The target is a bacterial GIY-YIG domain-containing protein.

Target sequence: MQFHTVYILKCNDGKFYTGCSSNFEQRLEAHQNGEVSFTKTRLPVTVVQLSQFIDKKKAYDFERYLKSGSGIAFRNKRLV

Starting antibody Fv, numbered sequentially along each chain: VH: QVQLQESGPGLVKPSQTLSLTCSFSGFNLIFNPLEMGWIRQPSGKGLEWLAYIDNDDDKEYNPSLKSRLTISKDTSKNQVSLKITSVTAADTAVYFCARLIQQIFKYWGQGTLVTVSS VL: DIQMTQSTSSLSASVGDRVTITCRASQRISDDLAWYQQKPGKAVKLLIYYASKLHSGVPSRFSGSGSGTDYTLTISSLQQEDFATYFCQQWYSFPWTFGQGTKLEIK

Folding the sequences together gives this model.
């Protein structure tokens, strides 16, 4: 069974990064190795929230939501 | 830079199998895993989605053609392929491959014309 | 299957005009709607996705609006290079479907 992970990282400067991956451990390694432009200047990063979905479209929709104004408010109140 | 190029036979006889290849480069697969699709356009007509494949080899086909379609990928060659069996004149079209980001067709190839004629 | 209908197949306008192109889905699609531009001999270009988000590199004179089943593409001041065919497309559910296209001709 393939999971699609919507993840939230806390950066060294206190900012959050939201992403989505079907291979979360590989994606986190890329962040930690400085391969991601947003997070490379804000290392180290820590994982603060994971949400897993079987349905990839629902994972994509949730990532989009968390990047919206209402989703950021929800994230700040309930997820981080 | 994202690049996509379709390659096909140009002319195919009825009842034969049409084989198409899309060569691609310049993708950032760290953030957006591979997602590719095929779309066709008969002359003077609209666009028809044919098939989708993702990085995990999950596939979706247009149900109107599903029994005749096979999509596959070869990541070592940066290629995605489409086969259409038992072609007829109705399969004459320009065939496009496209790169998707989270199921959105963000980048398209220039297309390749395939004519089915005896 | 979700049918996408562009009621106007061709449209004539002059440079500088405000042009709108409409698209209707046969059911609600939750803004999973894109607009594409096609010119002869060129790759199809994404203009708008999620109904209203402008794709990178697309001029700001293009905008998208609408929700539910009714969507529009607007060109606020038509330029000579905007002569093309425009398609809407939904990806809410498989099969993904396109509108039949609206050809924009410049007077």

All structures and binding outcomes here were predicted by a computational model, and none was measured in an assay.

The first candidate, VH Y52->N, was predicted to underperform the starting design. The tyrosine in CDR-H2 had both hydrogen-bonded to the target's K56 and packed against it. Asparagine gave no reliable binding pose, perhaps because it is too short to do the same job.

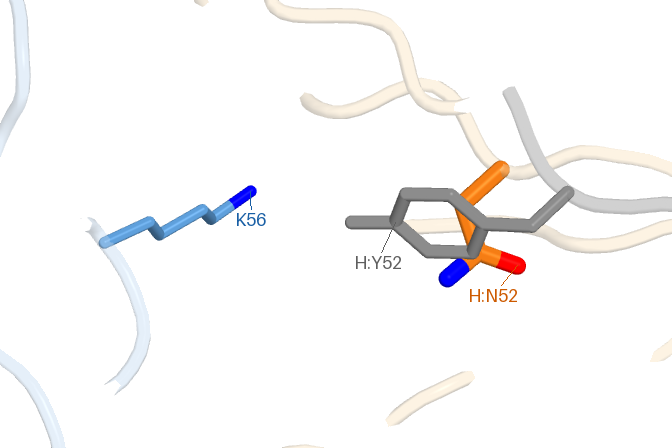
VH Y52->N beside target K56, with the old side chain in gray, the new one in orange and the target's residues in blue. Each close-up shows one of several predicted models, with close polar atoms joined by dashes; the text counts only contacts that most of the models share.

Under VL Y92->P, predicted affinity fell far below that of the start. This CDR-L3 tyrosine had only grazed the target's K57, so its contacts do not explain why the complex became uncertain. Proline restricts the backbone and may have distorted the loop.

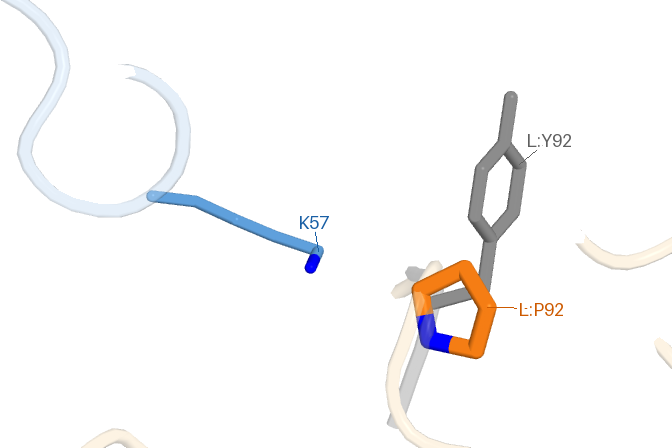
VL Y92->P near target K57, overlaid on the earlier design's pose.

With VL Y50->K installed, the antibody was modelled as a far weaker binder than the start. The CDR-L2 tyrosine had rested against the target's R64. Lysine replaced that ring with a positive charge beside a positive arginine, a plausible reason why no convincing pose emerged.

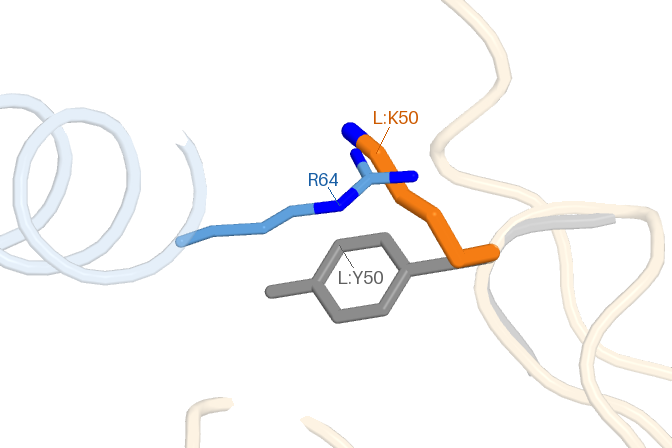
VL Y50->K and target R64, shown in the earlier design's pose.

The VH Q102->V candidate trailed the start by a wide margin in predicted binding. From CDR-H3, glutamine had packed against the target's Y60 and hydrogen-bonded to its E63. Valine's short, nonpolar side chain cannot make that bond, which may be why the antibody could not be placed with confidence.

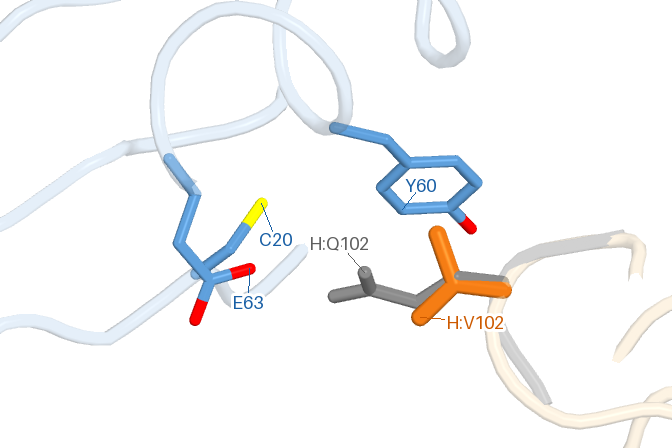
VH Q102->V with target C20, Y60 and E63, laid onto the earlier design's pose.

Under VL D32->K, computed affinity dropped steeply from the starting level. This CDR-L1 aspartate had formed a salt bridge with the target's K57 while sitting near the like-charged target D61. Lysine might have suited D61, but it left no dependable pose, suggesting that the pairing with K57 mattered more.

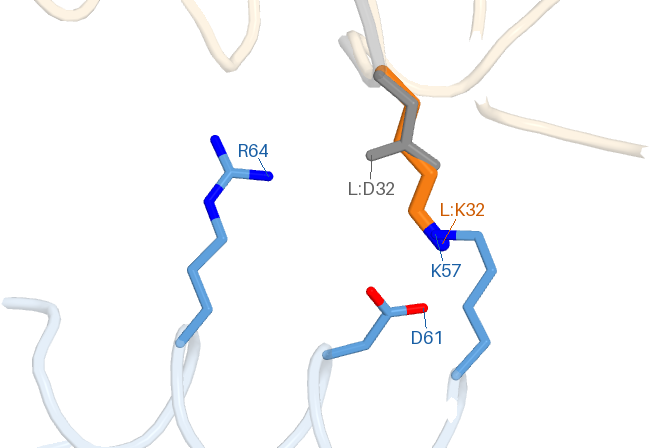
VL D32->K among target K57, D61 and R64, overlaid on the earlier design's pose.

With VH Y52->W in place, the predicted binder was much inferior to the start. Tryptophan kept an aromatic ring in CDR-H2, yet its complex was unresolved. It is bulkier than tyrosine and lacks the hydroxyl, so it probably could not reproduce the hydrogen bond to the target's K56.

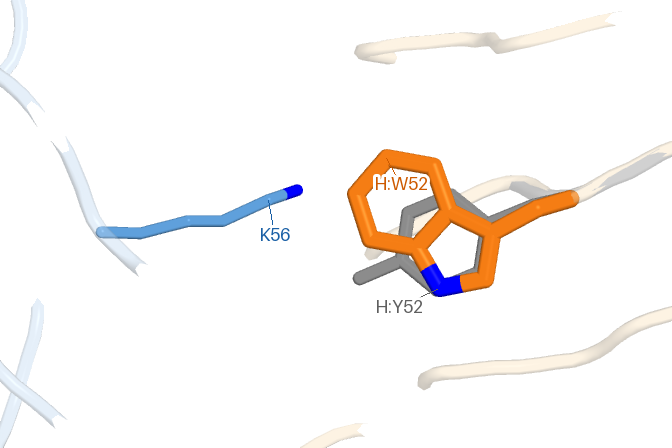
VH Y52->W next to target K56, shown in the earlier design's pose.

The VH Q103->F candidate outperformed the start in predicted binding. Glutamine at this CDR-H3 position had packed only against the target's Y60, whereas phenylalanine also lay against its K56 and K57. Lysines have long hydrocarbon stems beneath their charges, and together with the tyrosine these likely made a good seat for a nonpolar ring. This became the best design so far, and VH F103 was carried forward.

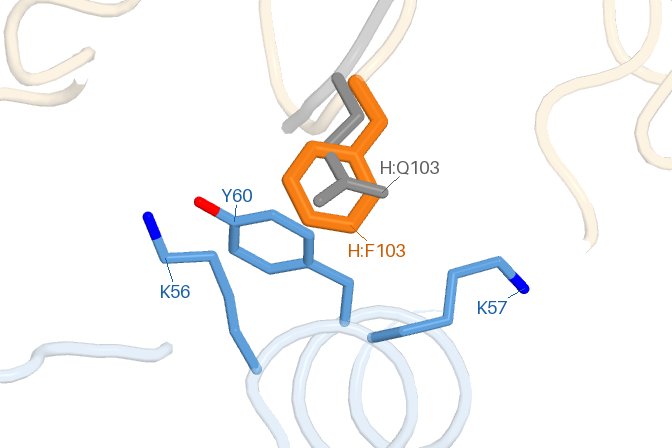
VH Q103->F with target K56, K57 and Y60.

Under VH Y52->P, predicted affinity sank far below that of the best design so far. The tyrosine had still been hydrogen-bonding to the target's K56, and proline yielded no trustworthy pose. Its side chain offers no such bond, and it may also have strained the CDR-H2 backbone.

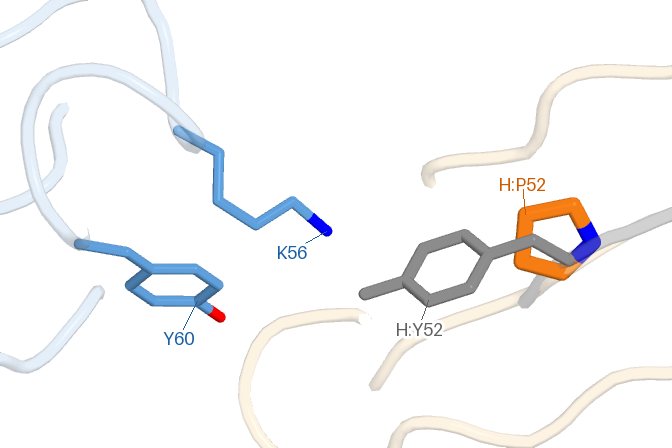
VH Y52->P near target K56 and Y60.

With VL Y50->E installed, the antibody was predicted to be a poorer binder than the best design so far. Glutamate exchanged the tyrosine's packing against the target's R64 for a salt bridge to it. Unlike lysine, it had the complementary charge, but a broad ring apparently served this arginine better than either charged residue.

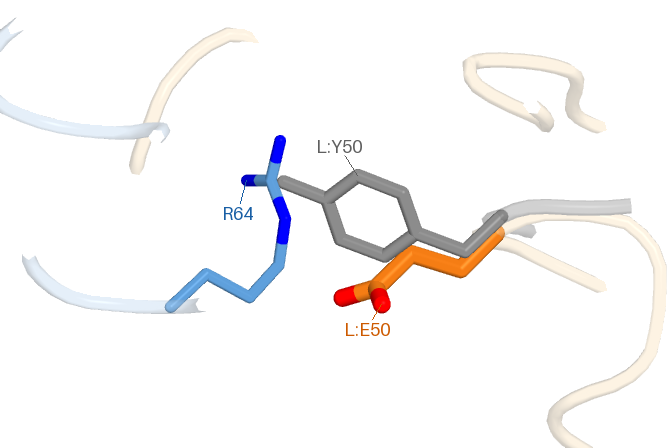
VL Y50->E beside target R64.

The VH F103->I candidate's modelled binding fell far short of the best design so far. Phenylalanine had spanned the target's K56, K57 and Y60, while isoleucine produced no credible pose. Both are hydrophobic, so the size and flatness of the ring seemed to count.

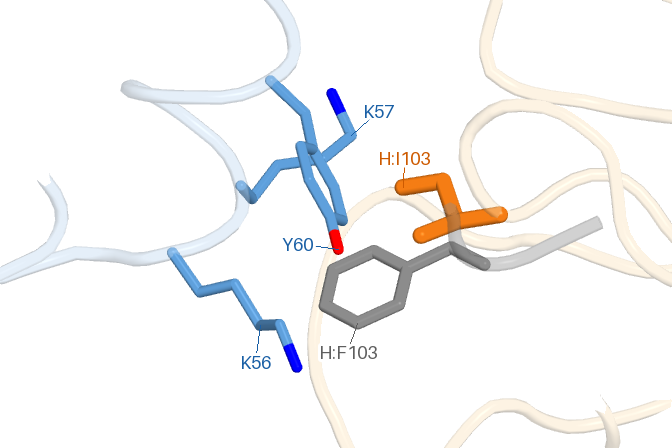
VH F103->I facing target K56, K57 and Y60.

Under VH I30->V, predicted affinity stayed about level with the best design so far. Both residues hydrogen-bonded to the target's R27 through the CDR-H1 backbone, which likely explains why trimming the side chain by one carbon made little difference. Isoleucine was retained.

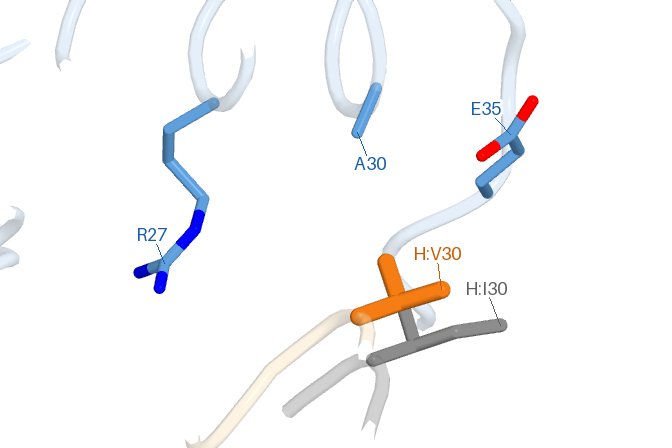
VH I30->V with target R27, A30 and E35.

With VH F31->E installed, the antibody was predicted to be a far better binder than the best design so far. Phenylalanine in CDR-H1 had leaned on the target's V36. Glutamate instead hydrogen-bonded to both the backbone and the side chain of target S37, and neighbouring VH I30 gained packing against target E35.

A carboxylate can accept hydrogen bonds from a backbone amide and a serine hydroxyl together, which may have anchored the loop more precisely than the hydrophobic contact had. This candidate, carrying VH F31->E/Q103->F, became the best design so far.

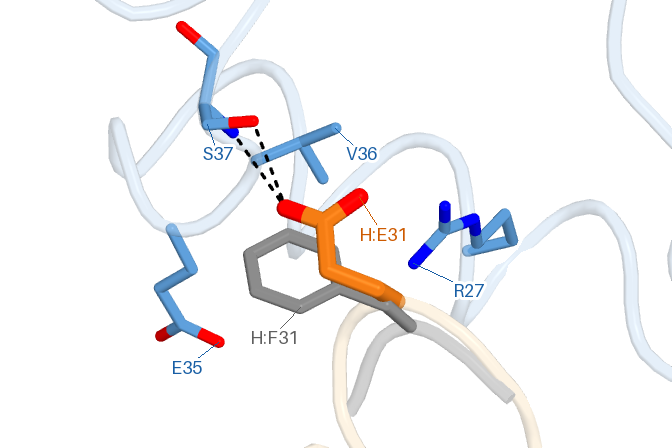
VH F31->E alongside target R27, E35, V36 and S37.

The VH D56->A candidate greatly underperformed that double mutant in computed binding. The CDR-H2 aspartate had packed against the target's Q2 and hydrogen-bonded to its S22, but alanine hardly reached either. Both the length and the polar tip of aspartate were probably useful here.

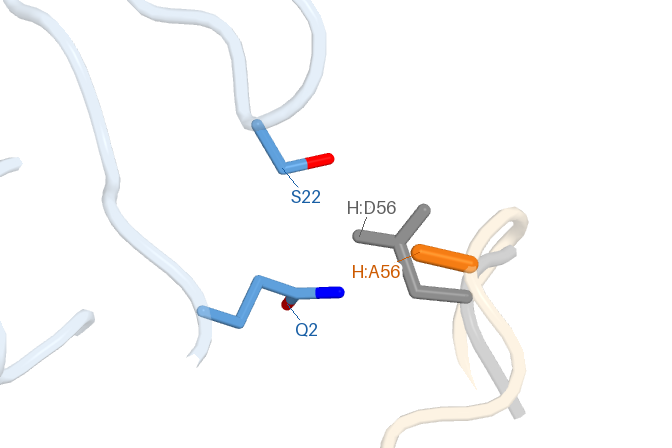
VH D56->A near target Q2 and S22.

Under VH E31->P, predicted affinity moved down from the best design so far. The hydrogen bonds to the target's S37 disappeared. Proline made a backbone hydrogen bond to target R27 while VH I30 lost its own, and VH E35 gained a hydrogen bond to target Y60. The new contacts apparently did not make up for the losses.

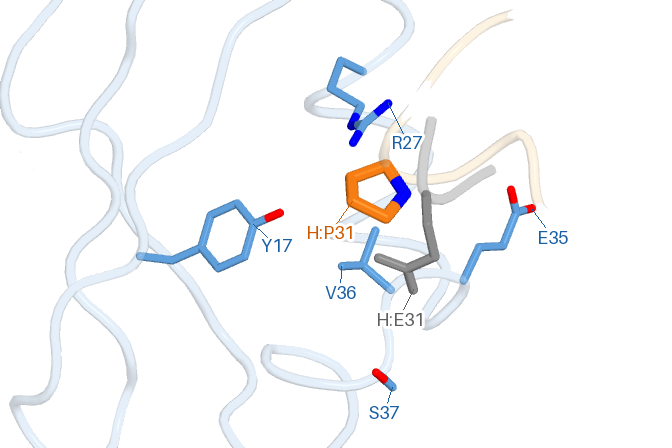
VH E31->P with target Y17, R27, E35, V36 and S37.

With VH E35->L in place, the antibody was expected to bind far more weakly than the best design so far. This CDR-H1 glutamate had only brushed the target's Y60, so direct contacts do not account for the lack of a reliable pose with leucine. It may have helped support the antibody's own loops.

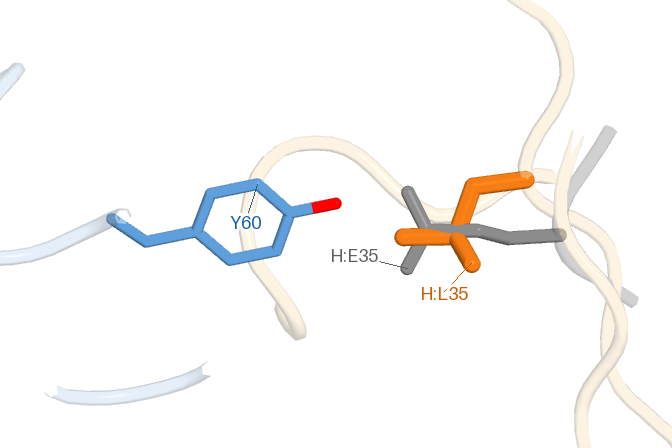
VH E35->L beside target Y60.

VH F103->I, this time in the presence of VH E31, was predicted to lag far behind the best design so far. Once the ring that lay against the target's K56, K57 and Y60 was gone, the complex was again uncertain. The glutamate in CDR-H1 seemingly could not compensate for that loss in CDR-H3.

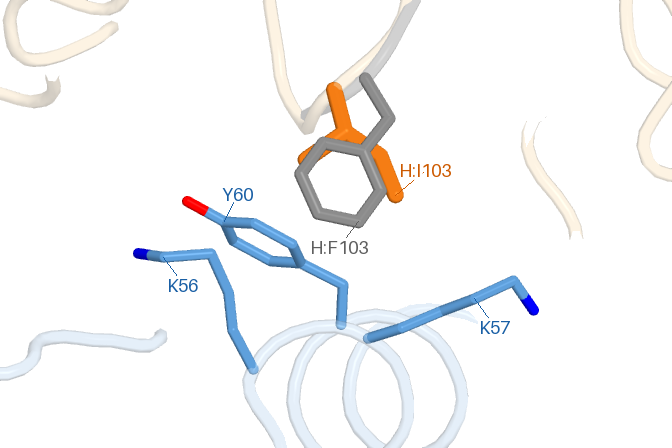
VH F103->I among target K56, K57 and Y60.

Under VH F103->Y, modelled affinity dropped sharply relative to the best design so far. Tyrosine adds only a hydroxyl to the ring that had contacted the target's K56, K57 and Y60, yet no convincing pose resulted. The site may have lacked room for that group, or a partner to hydrogen-bond with it.

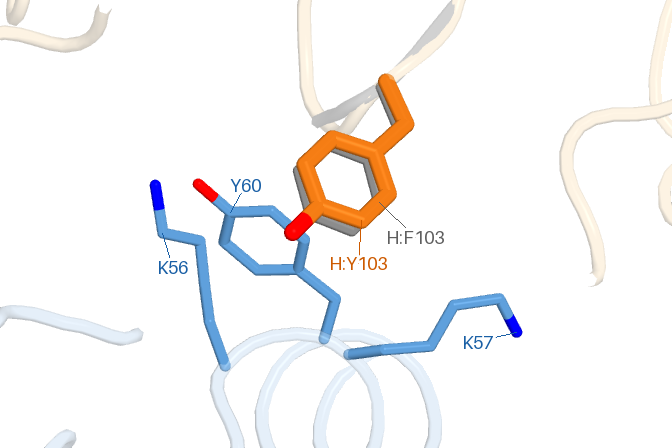
VH F103->Y with target K56, K57 and Y60, laid onto the earlier design's pose.

The best design in the series was VH F31->E/Q103->F, with VL unchanged. It was predicted to bind far better than the start, and its interface was modelled with confidence.

Final sequence: VH: QVQLQESGPGLVKPSQTLSLTCSFSGFNLIENPLEMGWIRQPSGKGLEWLAYIDNDDDKEYNPSLKSRLTISKDTSKNQVSLKITSVTAADTAVYFCARLIQFIFKYWGQGTLVTVSS VL: DIQMTQSTSSLSASVGDRVTITCRASQRISDDLAWYQQKPGKAVKLLIYYASKLHSGVPSRFSGSGSGTDYTLTISSLQQEDFATYFCQQWYSFPWTFGQGTKLEIK

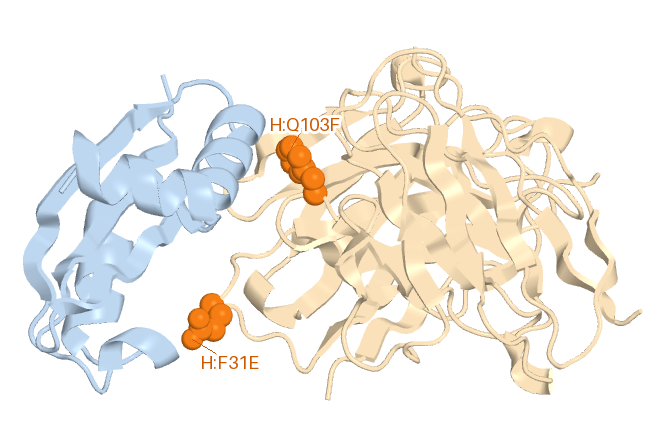
The whole final complex, with the target in pale blue, the binder in pale orange and the side chains that differ from the start as orange spheres.

For this target, the predictions favor a binder that covers the helical stretch from K56 to R64 with well-fitted rings and polar partners. At VH 103 they favor phenylalanine against target K56, K57 and Y60, ahead of glutamine, isoleucine or tyrosine. At VH 102 they prefer glutamine, which reached target Y60 and E63, to valine. Tyrosine is favored at VH 52 for its hydrogen bond to target K56, and at VL 50 for its packing against target R64. Aspartates at VH 54 and VL 32 paired with target K56 and K57 respectively, although VH 54 was never varied.

Away from that stretch, the predictions favor acidic hydrogen-bond acceptors facing the target's serines: glutamate at VH 31 for S37 and aspartate at VH 56 for S22. VH 30 held target R27 through its backbone and tolerated valine in the one setting tested.

The changes they disfavor include proline at VH 31, VH 52 or VL 92, lysine opposite the target's K57 or R64, and nonpolar replacements for VH E35, D56 or Q102. They also argue against treating aromatic residues as interchangeable, or assuming that a salt bridge will beat a well-placed ring.